The target is an XRE-family HTH domain DNA-binding transcriptional regulator from Coprobacillaceae.

Target sequence (residues unprefixed): MYNNFNLRIGQYLKNARKKNGLTQEELGKMIGKSKAWYVDIERGKNNLYFSDAKSLCEALNIDINELAKYAGGNDFHPKK

Starting antibody Fv (heavy chain H:, light chain L:, each numbered sequentially): VH: QVQLQQSGPGLVKPSQTLSLTCAISGDSVSTGGAFWNWIRQSPSRGLEWLGRIFYSSRWLNDYALSVKSRITINPDTSKNQFSLQLNSVTPEDTAVYYCARRRFIGDTLSQIWGQGTLVTVSS VL: DIQMTQSPSSLSASVGDRVTITCRASQTVDIYLAWYQQKPGKAPKLLIYAATSLQSGVPSRFSGSGSGTDFTLTISSLQPEDFATYYCQQWDSGVTFGQGTKVEIK

Backbone model:
């Protein structure tokens, strides 16, 4: 299922993945998941279990707290 | 400065195992974000990727379908090396073999190749 | 497996010429395409990665374009040191190389 929280997680992960120079297949492999599974996460199609979020953040060297903050919408600045 | 130095025999008999080693200086084989590849090149088959290993909480590998049943790539963290073993070789495995590292440092790609090793498979 | 087909297989050119080499993938590889230069007896040298990104230390006369299935390497003004064989390589799903394009002096 798609929702704004999952879409925002997907956006954040996609940006981090590209900054790490990784393909979707490579990142999936790093955390023991298929390319198709990871593609669905980037598209916001499926909920991300906390254990998978932790694995992804470790593989991407990003802060899980910042991912959660972004997914909740706190990072979008209202005026400037 | 990162360098890759290859070693191993240049002549292998059919049905035996081809074994090569790539020694790493200036980097660690277990560095996160680094992919350690073996590639070969022959006049008849061109450039052909064989496989890679990389570390992400554990050692992971990917092998080309054409050699998947015969290939093993292993790290040796104590010697800071990685190796290629290709079982049951035939004359069609005659090629120059290269090891190579792909790594992003920030947004910049760093790619380093070994010097190449000609391996001839012949009686 | 993704097949990579280069065109032409070889070409002859003079110093100062504009040279264009194309690479076609059998299915989309997004932007995960690299271009390499190889001289006899040497390992391939990376020129372009991610379809268009110029590798550090590579002269600006080299450029890459394209995405998906059709890619082009351009040398805007060929120099004597550019006579070599050029390869494309995808890294979207596994790794595969094109068969190469030899650029020779006319």
């Amino acid at each position: 299922m798609y929702n704004n929280f999952n879409l925002r997680i997907g956006q954040y992960l996609k940006n981090a993945r590209k900054k790490n120079g990784l393909t979707q297949e490579e990142l999936g492999k790093m955390i023991g998941k298929s390319k198709a599974w990871y593609v669905d996460i980037e598209r916001g199609k499926n909920n991300l279990y906390f254990s998978d979020a932790k694995s992804l953040c470790e593989a991407l060297n990003i802060d899980i707290n910042e991912l959660a903050k972004y997914a909740g919408g706190n990072d979008f600045h209202p005026k400037k | 400065q990162v360098q890759l130095q290859q070693s191993g025999p240049g002549l292998v008999k059919p049905s035996q195992t081809l074994s090569l080693t790539c020694a790493i200086s200036g980097d660690s084989v277990s560095t996160g974000g680094a992919f350690w590849n073996w590639i070969r090149q022959s006049p008849s088959r061109g450039l052909e990727w064989l496989g890679r290993i990389f570390y992400s909480s554990r050692w992971l590998n990917d092998y080309a379908l054409s050699v998947k049943s015969r290939i093993t790539i292993n790290p040796d963290t104590s010697k800071n090396q990685f190796s290629l073993q290709l079982n049951s070789v035939t004359p069609e495995d005659t090629a120059v073999y290269y090891c190579a590292r792909r790594r992003f440092i920030g947004d910049t790609l760093s790619q380093i190749w070994g010097q190449g090793t000609l391996v001839t498979v012949s009686s | 497996d993704i097949q990579m087909t280069q065109s032409p297989s070889s070409l002859s050119a003079s110093v100062g010429d504009r040279v264009t080499i194309t690479c076609r993938a059998s299915q989309t590889v997004d932007i995960y395409l690299a271009w390499y230069q190889q001289k006899p007896g040497k390992a391939p040298k990376l020129l372009i990665y991610a379809a268009t990104s110029l590798q550090s230390g590579v002269p600006s006369r080299f450029s890459g374009s394209g995405s998906g299935t059709d890619f082009t390497l351009t040398i805007s003004s060929l120099q004597p040191e550019d006579f070599a064989t050029y390869y494309c390589q995808q890294w979207d799903s596994g790794v595969t190389f094109g068969q190469g394009t030899k650029v020779e002096i006319k």

All structures and binding effects here are computed predictions, not experimental measurements.

What does H:R58Y do in CDR-H2? The modelled interaction gets much weaker. The arginine only grazes K29, M30 and G32, yet the tyrosine design cannot be placed reliably on the target. Such faint contacts do not explain the loss, and the starting design remains the incumbent.

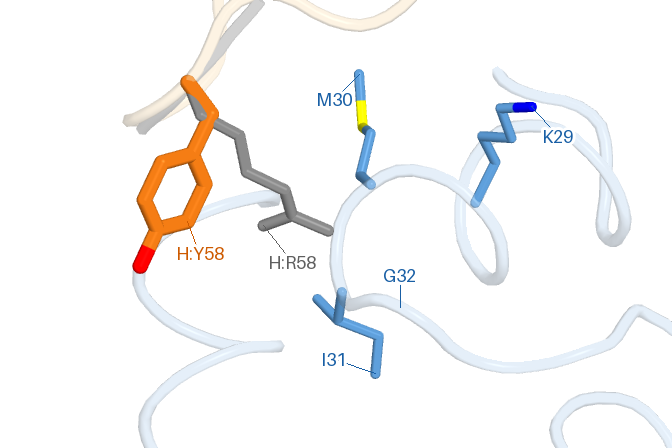
H:R58Y overlaid on the earlier pose near K29, M30 and G32, with the old side chain gray, the new one orange and target residues blue. Throughout, dashed lines are the polar contacts of just the one model drawn; only those that persist from model to model count as bonds in the text.

How does L:D92Y fare in CDR-L3? It greatly weakens the modelled interaction. The aspartate forms a salt bridge with K35, which a bulky, neutral tyrosine cannot reproduce. Lost charge or added bulk may be why no dependable pose emerges.

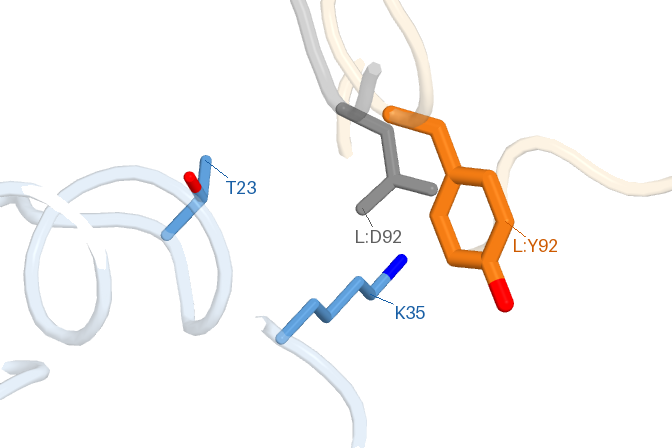
L:D92Y overlaid on the earlier pose beside T23 and K35.

What happens with H:G106D + L:Y32F? The modelled interaction is far weaker, and the pose uncertain. In the incumbent, H:G106 in CDR-H3 brushes K19, while L:Y32 in CDR-L1 hydrogen-bonds to R17 and rests against T23. One substitution puts a charge in place of a flexible glycine and the other removes a hydroxyl. Either could be responsible.

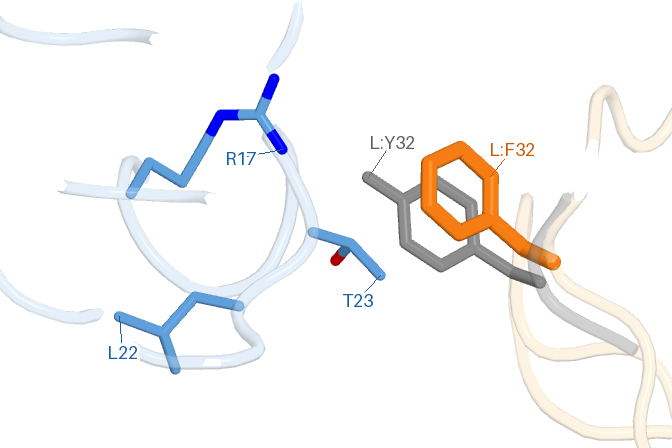
L:Y32F superimposed on the earlier pose near R17, L22 and T23.

And H:F104Y + L:I31D? The modelled interaction gets stronger, making this design the incumbent. In CDR-H3, the ring at H:104 lies against G21 before and after. In CDR-L1, an isoleucine with no lasting contact becomes an aspartate that forms a salt bridge with K18, and neighboring L:Y32 gains a hydrogen bond to the L22 backbone. The new charge pair plausibly helps, though neither substitution is tested alone.

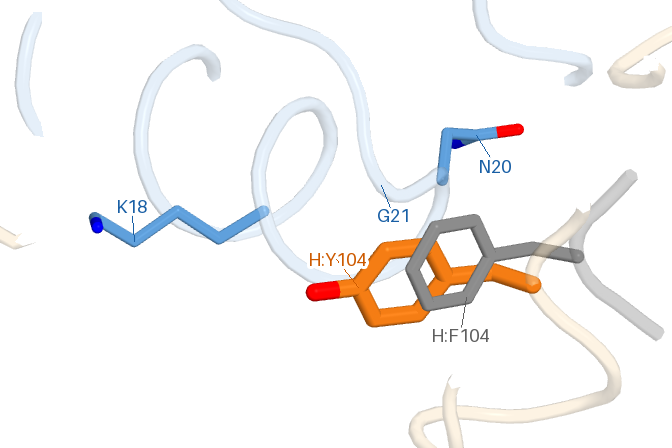
H:F104Y beside K18, N20 and G21.

What comes of H:F35G + H:L60Y + L:D31P + L:Y32T? The result is a much weaker modelled interaction with no trustworthy pose. The substitutions remove the CDR-H1 ring lying against L22 and E26, enlarge a CDR-H2 leucine touching M30, take away the charge paired with K18, and replace the tyrosine engaging R17, L22 and T23. The loss cannot be assigned to any one of them.

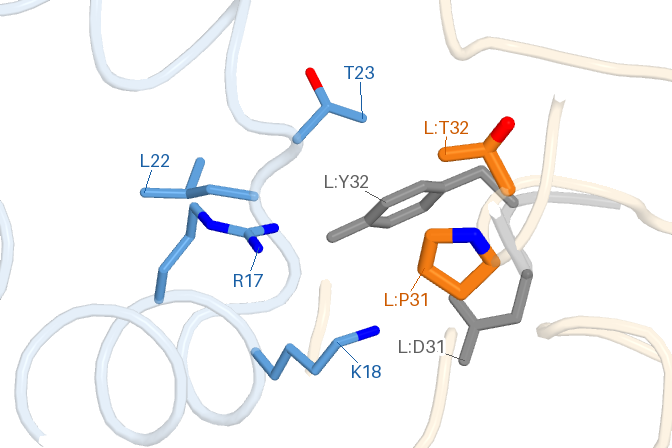
L:Y32T + L:D31P overlaid on the earlier pose near R17, K18, L22 and T23.

What is the effect of H:D107G in CDR-H3? It strengthens the modelled interaction and is carried forward. The aspartate has no steady partner, and the glycine only skims K19. Elsewhere, H:L60 gains contact with K29, while the L:G94 backbone loses a hydrogen bond to E25. These contacts explain little, but shedding an unpaired charge or freeing the loop may help.

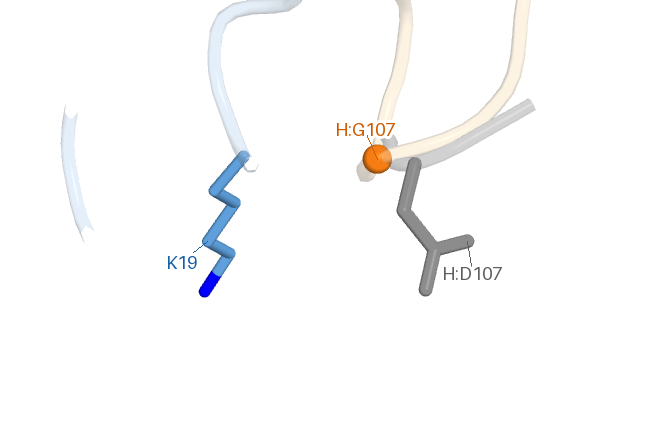
H:D107G near K19.

How does the same loop take H:R102N? The modelled interaction becomes far weaker. The arginine forms a salt bridge with E26 and a hydrogen bond to the G21 backbone, whereas the shorter, neutral asparagine holds no stable contact. The pose shifts: H:F35 and H:R52 lose packing against E26 and pick up G21, H:F54 meets L22, and H:S56 leaves M30. Arginine's reach and charge therefore seem to hold the binder in register.

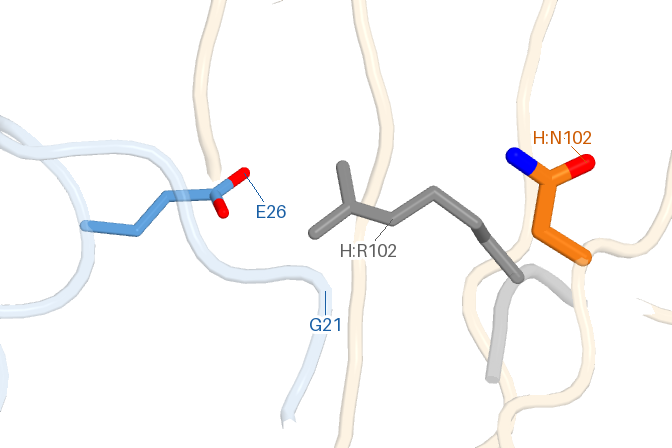
H:R102N with G21 and E26.

What about H:F35W + H:G107V + L:D92E + L:G94P? The modelled interaction weakens sharply, and no reliable placement is found. This design enlarges the ring against L22 and E26, lengthens the acid paired with K35, and replaces glycines near K19 and E25 with stiffer residues. Crowding or altered loop shapes are possible causes, but they cannot be separated.

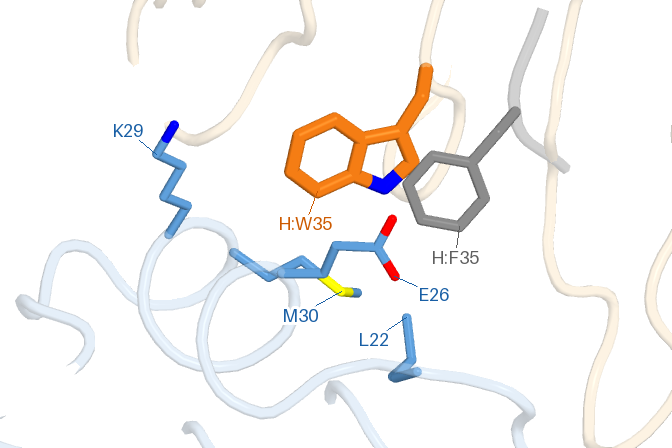
H:F35W among L22, E26, K29 and M30.

Where does H:G33R + H:T108R + L:S53N + L:G94L lead? The modelled interaction grows stronger, and all four substitutions enter the incumbent. Where glycine had no steady contact, H:R33 in CDR-H1 lies against N20 and N61 and hydrogen-bonds to N20 and the A59 backbone. H:R58 also gains hydrogen bonds to the backbone of K29 and M30.

H:108 in CDR-H3 and L:53 in CDR-L2 make no lasting contact before or after, and L:94 loses a light touch on E25. H:R33, a long hydrogen-bond donor reaching a polar patch, is the likeliest contributor, although this design does not isolate it.

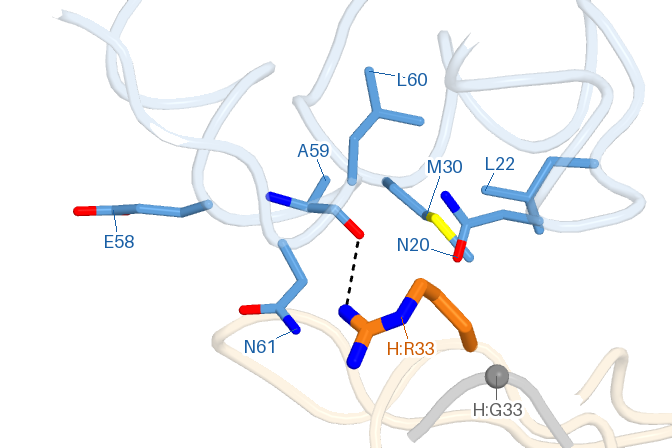
H:G33R with target residues including N20, A59 and N61.

Does L:Y32W change anything? The modelled interaction stays about the same, so the incumbent keeps its tyrosine. Tryptophan gives up the hydrogen bonds to R17 and the L22 backbone, but its packing extends from T23 across G21 and L22. The broader ring appears to compensate for the lost polar contacts.

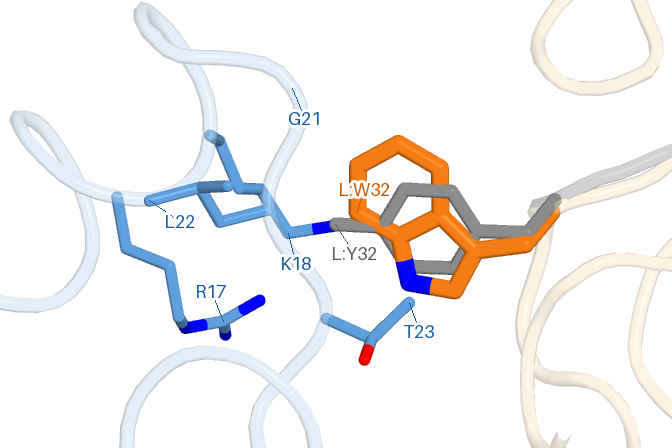
L:Y32W beside R17, G21, L22 and T23.

What does H:Y104R bring? It makes the modelled interaction weaker. The tyrosine now lies against N20 and G21. Arginine keeps those contacts, adds K19 and hydrogen-bonds to the K18 backbone. However, H:R33 loses its packing against N20 and its bond to A59, and H:F35 loses M30. The local gains seem to be outweighed by disturbance elsewhere.

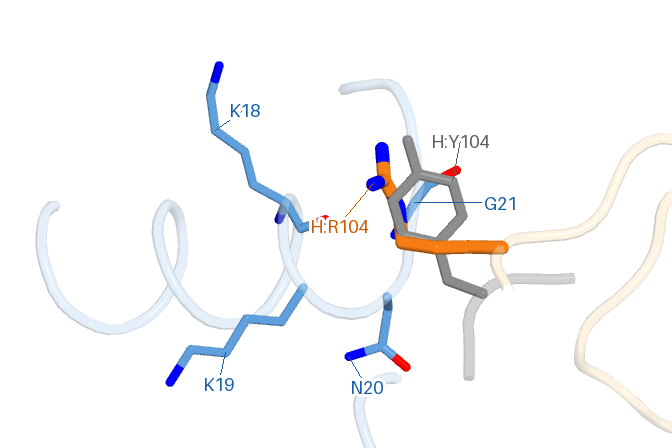
H:Y104R alongside K18, K19, N20 and G21.

How does H:S56V + L:Y32N compare? Its modelled interaction is weaker than the incumbent's. Valine in CDR-H2 touches M30, as serine does. Asparagine retains T23 but loses the tyrosine's bonds to R17 and L22. Although L:W91 gains contact with T23, H:R33 and H:R58 lose some of their contacts. The missing ring is the more obvious suspect, but valine may contribute.

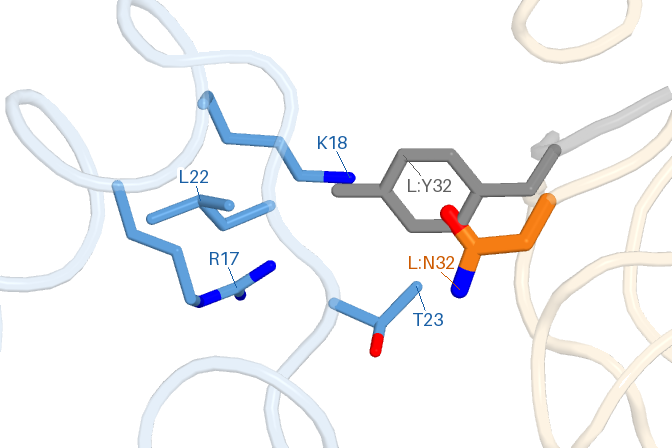
L:Y32N near R17, K18, L22 and T23.

And L:Y32S on its own? The modelled interaction gets much weaker. Serine scarcely reaches T23 and bonds to neither R17 nor L22. L:W91 gains T23 and the L:L94 backbone bonds to E25, but H:R58 loses its bonds to the target backbone and H:F35 loses M30. Given that tryptophan is tolerated, a large aromatic surface seems to matter more here than a hydroxyl alone.

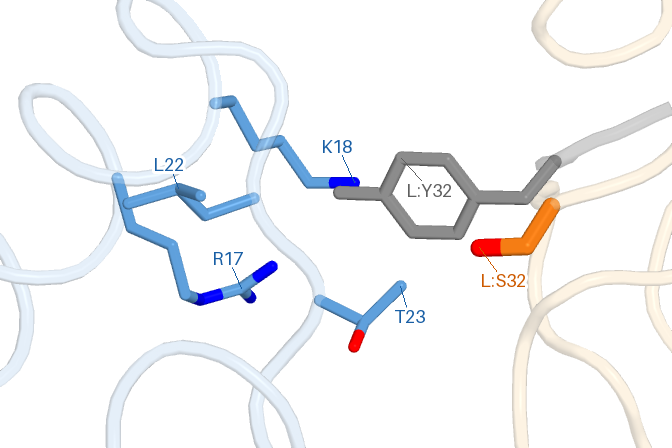
L:Y32S near R17, K18, L22 and T23.

What follows from H:R33S + L:D31Y + L:Y32F + L:S93T? The modelled interaction ends up far weaker. H:S33 loses the arginine's hold on N20, A59 and N61. L:Y31 merely leans on K18 in place of a salt bridge, and L:F32 keeps T23 without the tyrosine's hydrogen bonds. L:T93 trades a hydrogen bond to E25 for packing there and a bond to K35. The polar losses probably add up, though their shares are unknown.

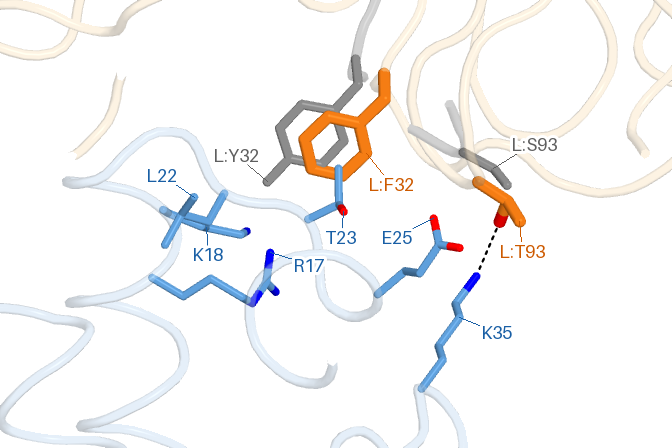
L:Y32F + L:S93T with R17, L22, T23, E25 and K35.

How does H:S56P + H:R58S + H:Y104F + L:D92N fare? The modelled interaction weakens, and the incumbent stands. Proline still meets M30, and phenylalanine still covers N20 and G21. Serine, however, loses the arginine's bonds to the K29 and M30 backbone. L:D92, which by now bonds to T23 through its own backbone, becomes an asparagine that only grazes T23, E25 and K35. H:R33 also loses packing against N20. Any of these losses may contribute.

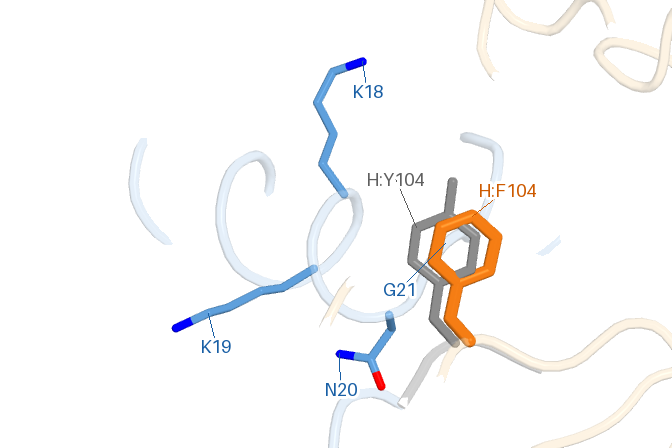
H:Y104F beside K18, K19, N20 and G21.

The best design overall carries H:G33R + H:F104Y + H:D107G + H:T108R + L:I31D + L:S53N + L:G94L. Its modelled interaction is much stronger than the starting design's, and its interface is predicted with confidence.

Final sequence: VH: QVQLQQSGPGLVKPSQTLSLTCAISGDSVSTGRAFWNWIRQSPSRGLEWLGRIFYSSRWLNDYALSVKSRITINPDTSKNQFSLQLNSVTPEDTAVYYCARRRYIGGRLSQIWGQGTLVTVSS VL: DIQMTQSPSSLSASVGDRVTITCRASQTVDDYLAWYQQKPGKAPKLLIYAATNLQSGVPSRFSGSGSGTDFTLTISSLQPEDFATYYCQQWDSLVTFGQGTKVEIK

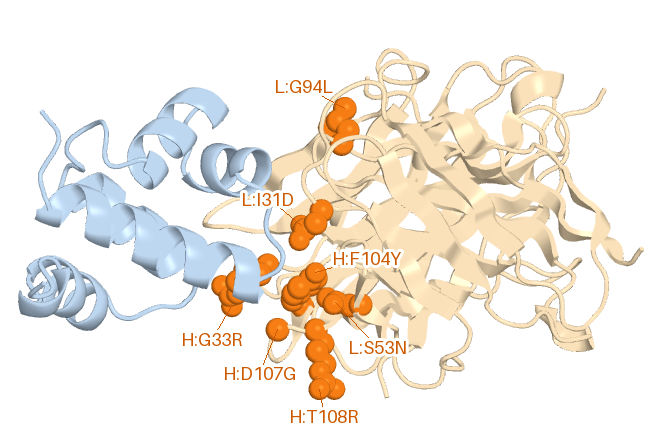
The whole final complex, with the target pale blue, the binder pale orange and side chains that differ from the start as orange spheres.

The predictions favor a binder that matches the target's charges: H:R102 and H:R52 against E26, L:D30 and L:D31 against K18, and H:D62 against K29. They also favor long hydrogen-bond donors, with H:R33 reaching N20 and the A59 backbone and H:R58 reaching the backbone of K29 and M30. Small polar residues at L:92 and L:93, aspartate and serine, serve T23 and E25.

Aromatic rings supply much of the modelled packing: H:F35 and H:F54 across L22, E26, K29 and M30, H:Y104 over N20 and G21, and tyrosine or tryptophan at L:32 against T23. At H:107, glycine is preferred to aspartate.

The single substitutions give the clearest warnings. Predicted binding suffers with a shorter, neutral residue at H:102, a small one at L:32, tyrosine at H:58 or L:92, and arginine at H:104, where extra local contacts come with losses elsewhere in the interface.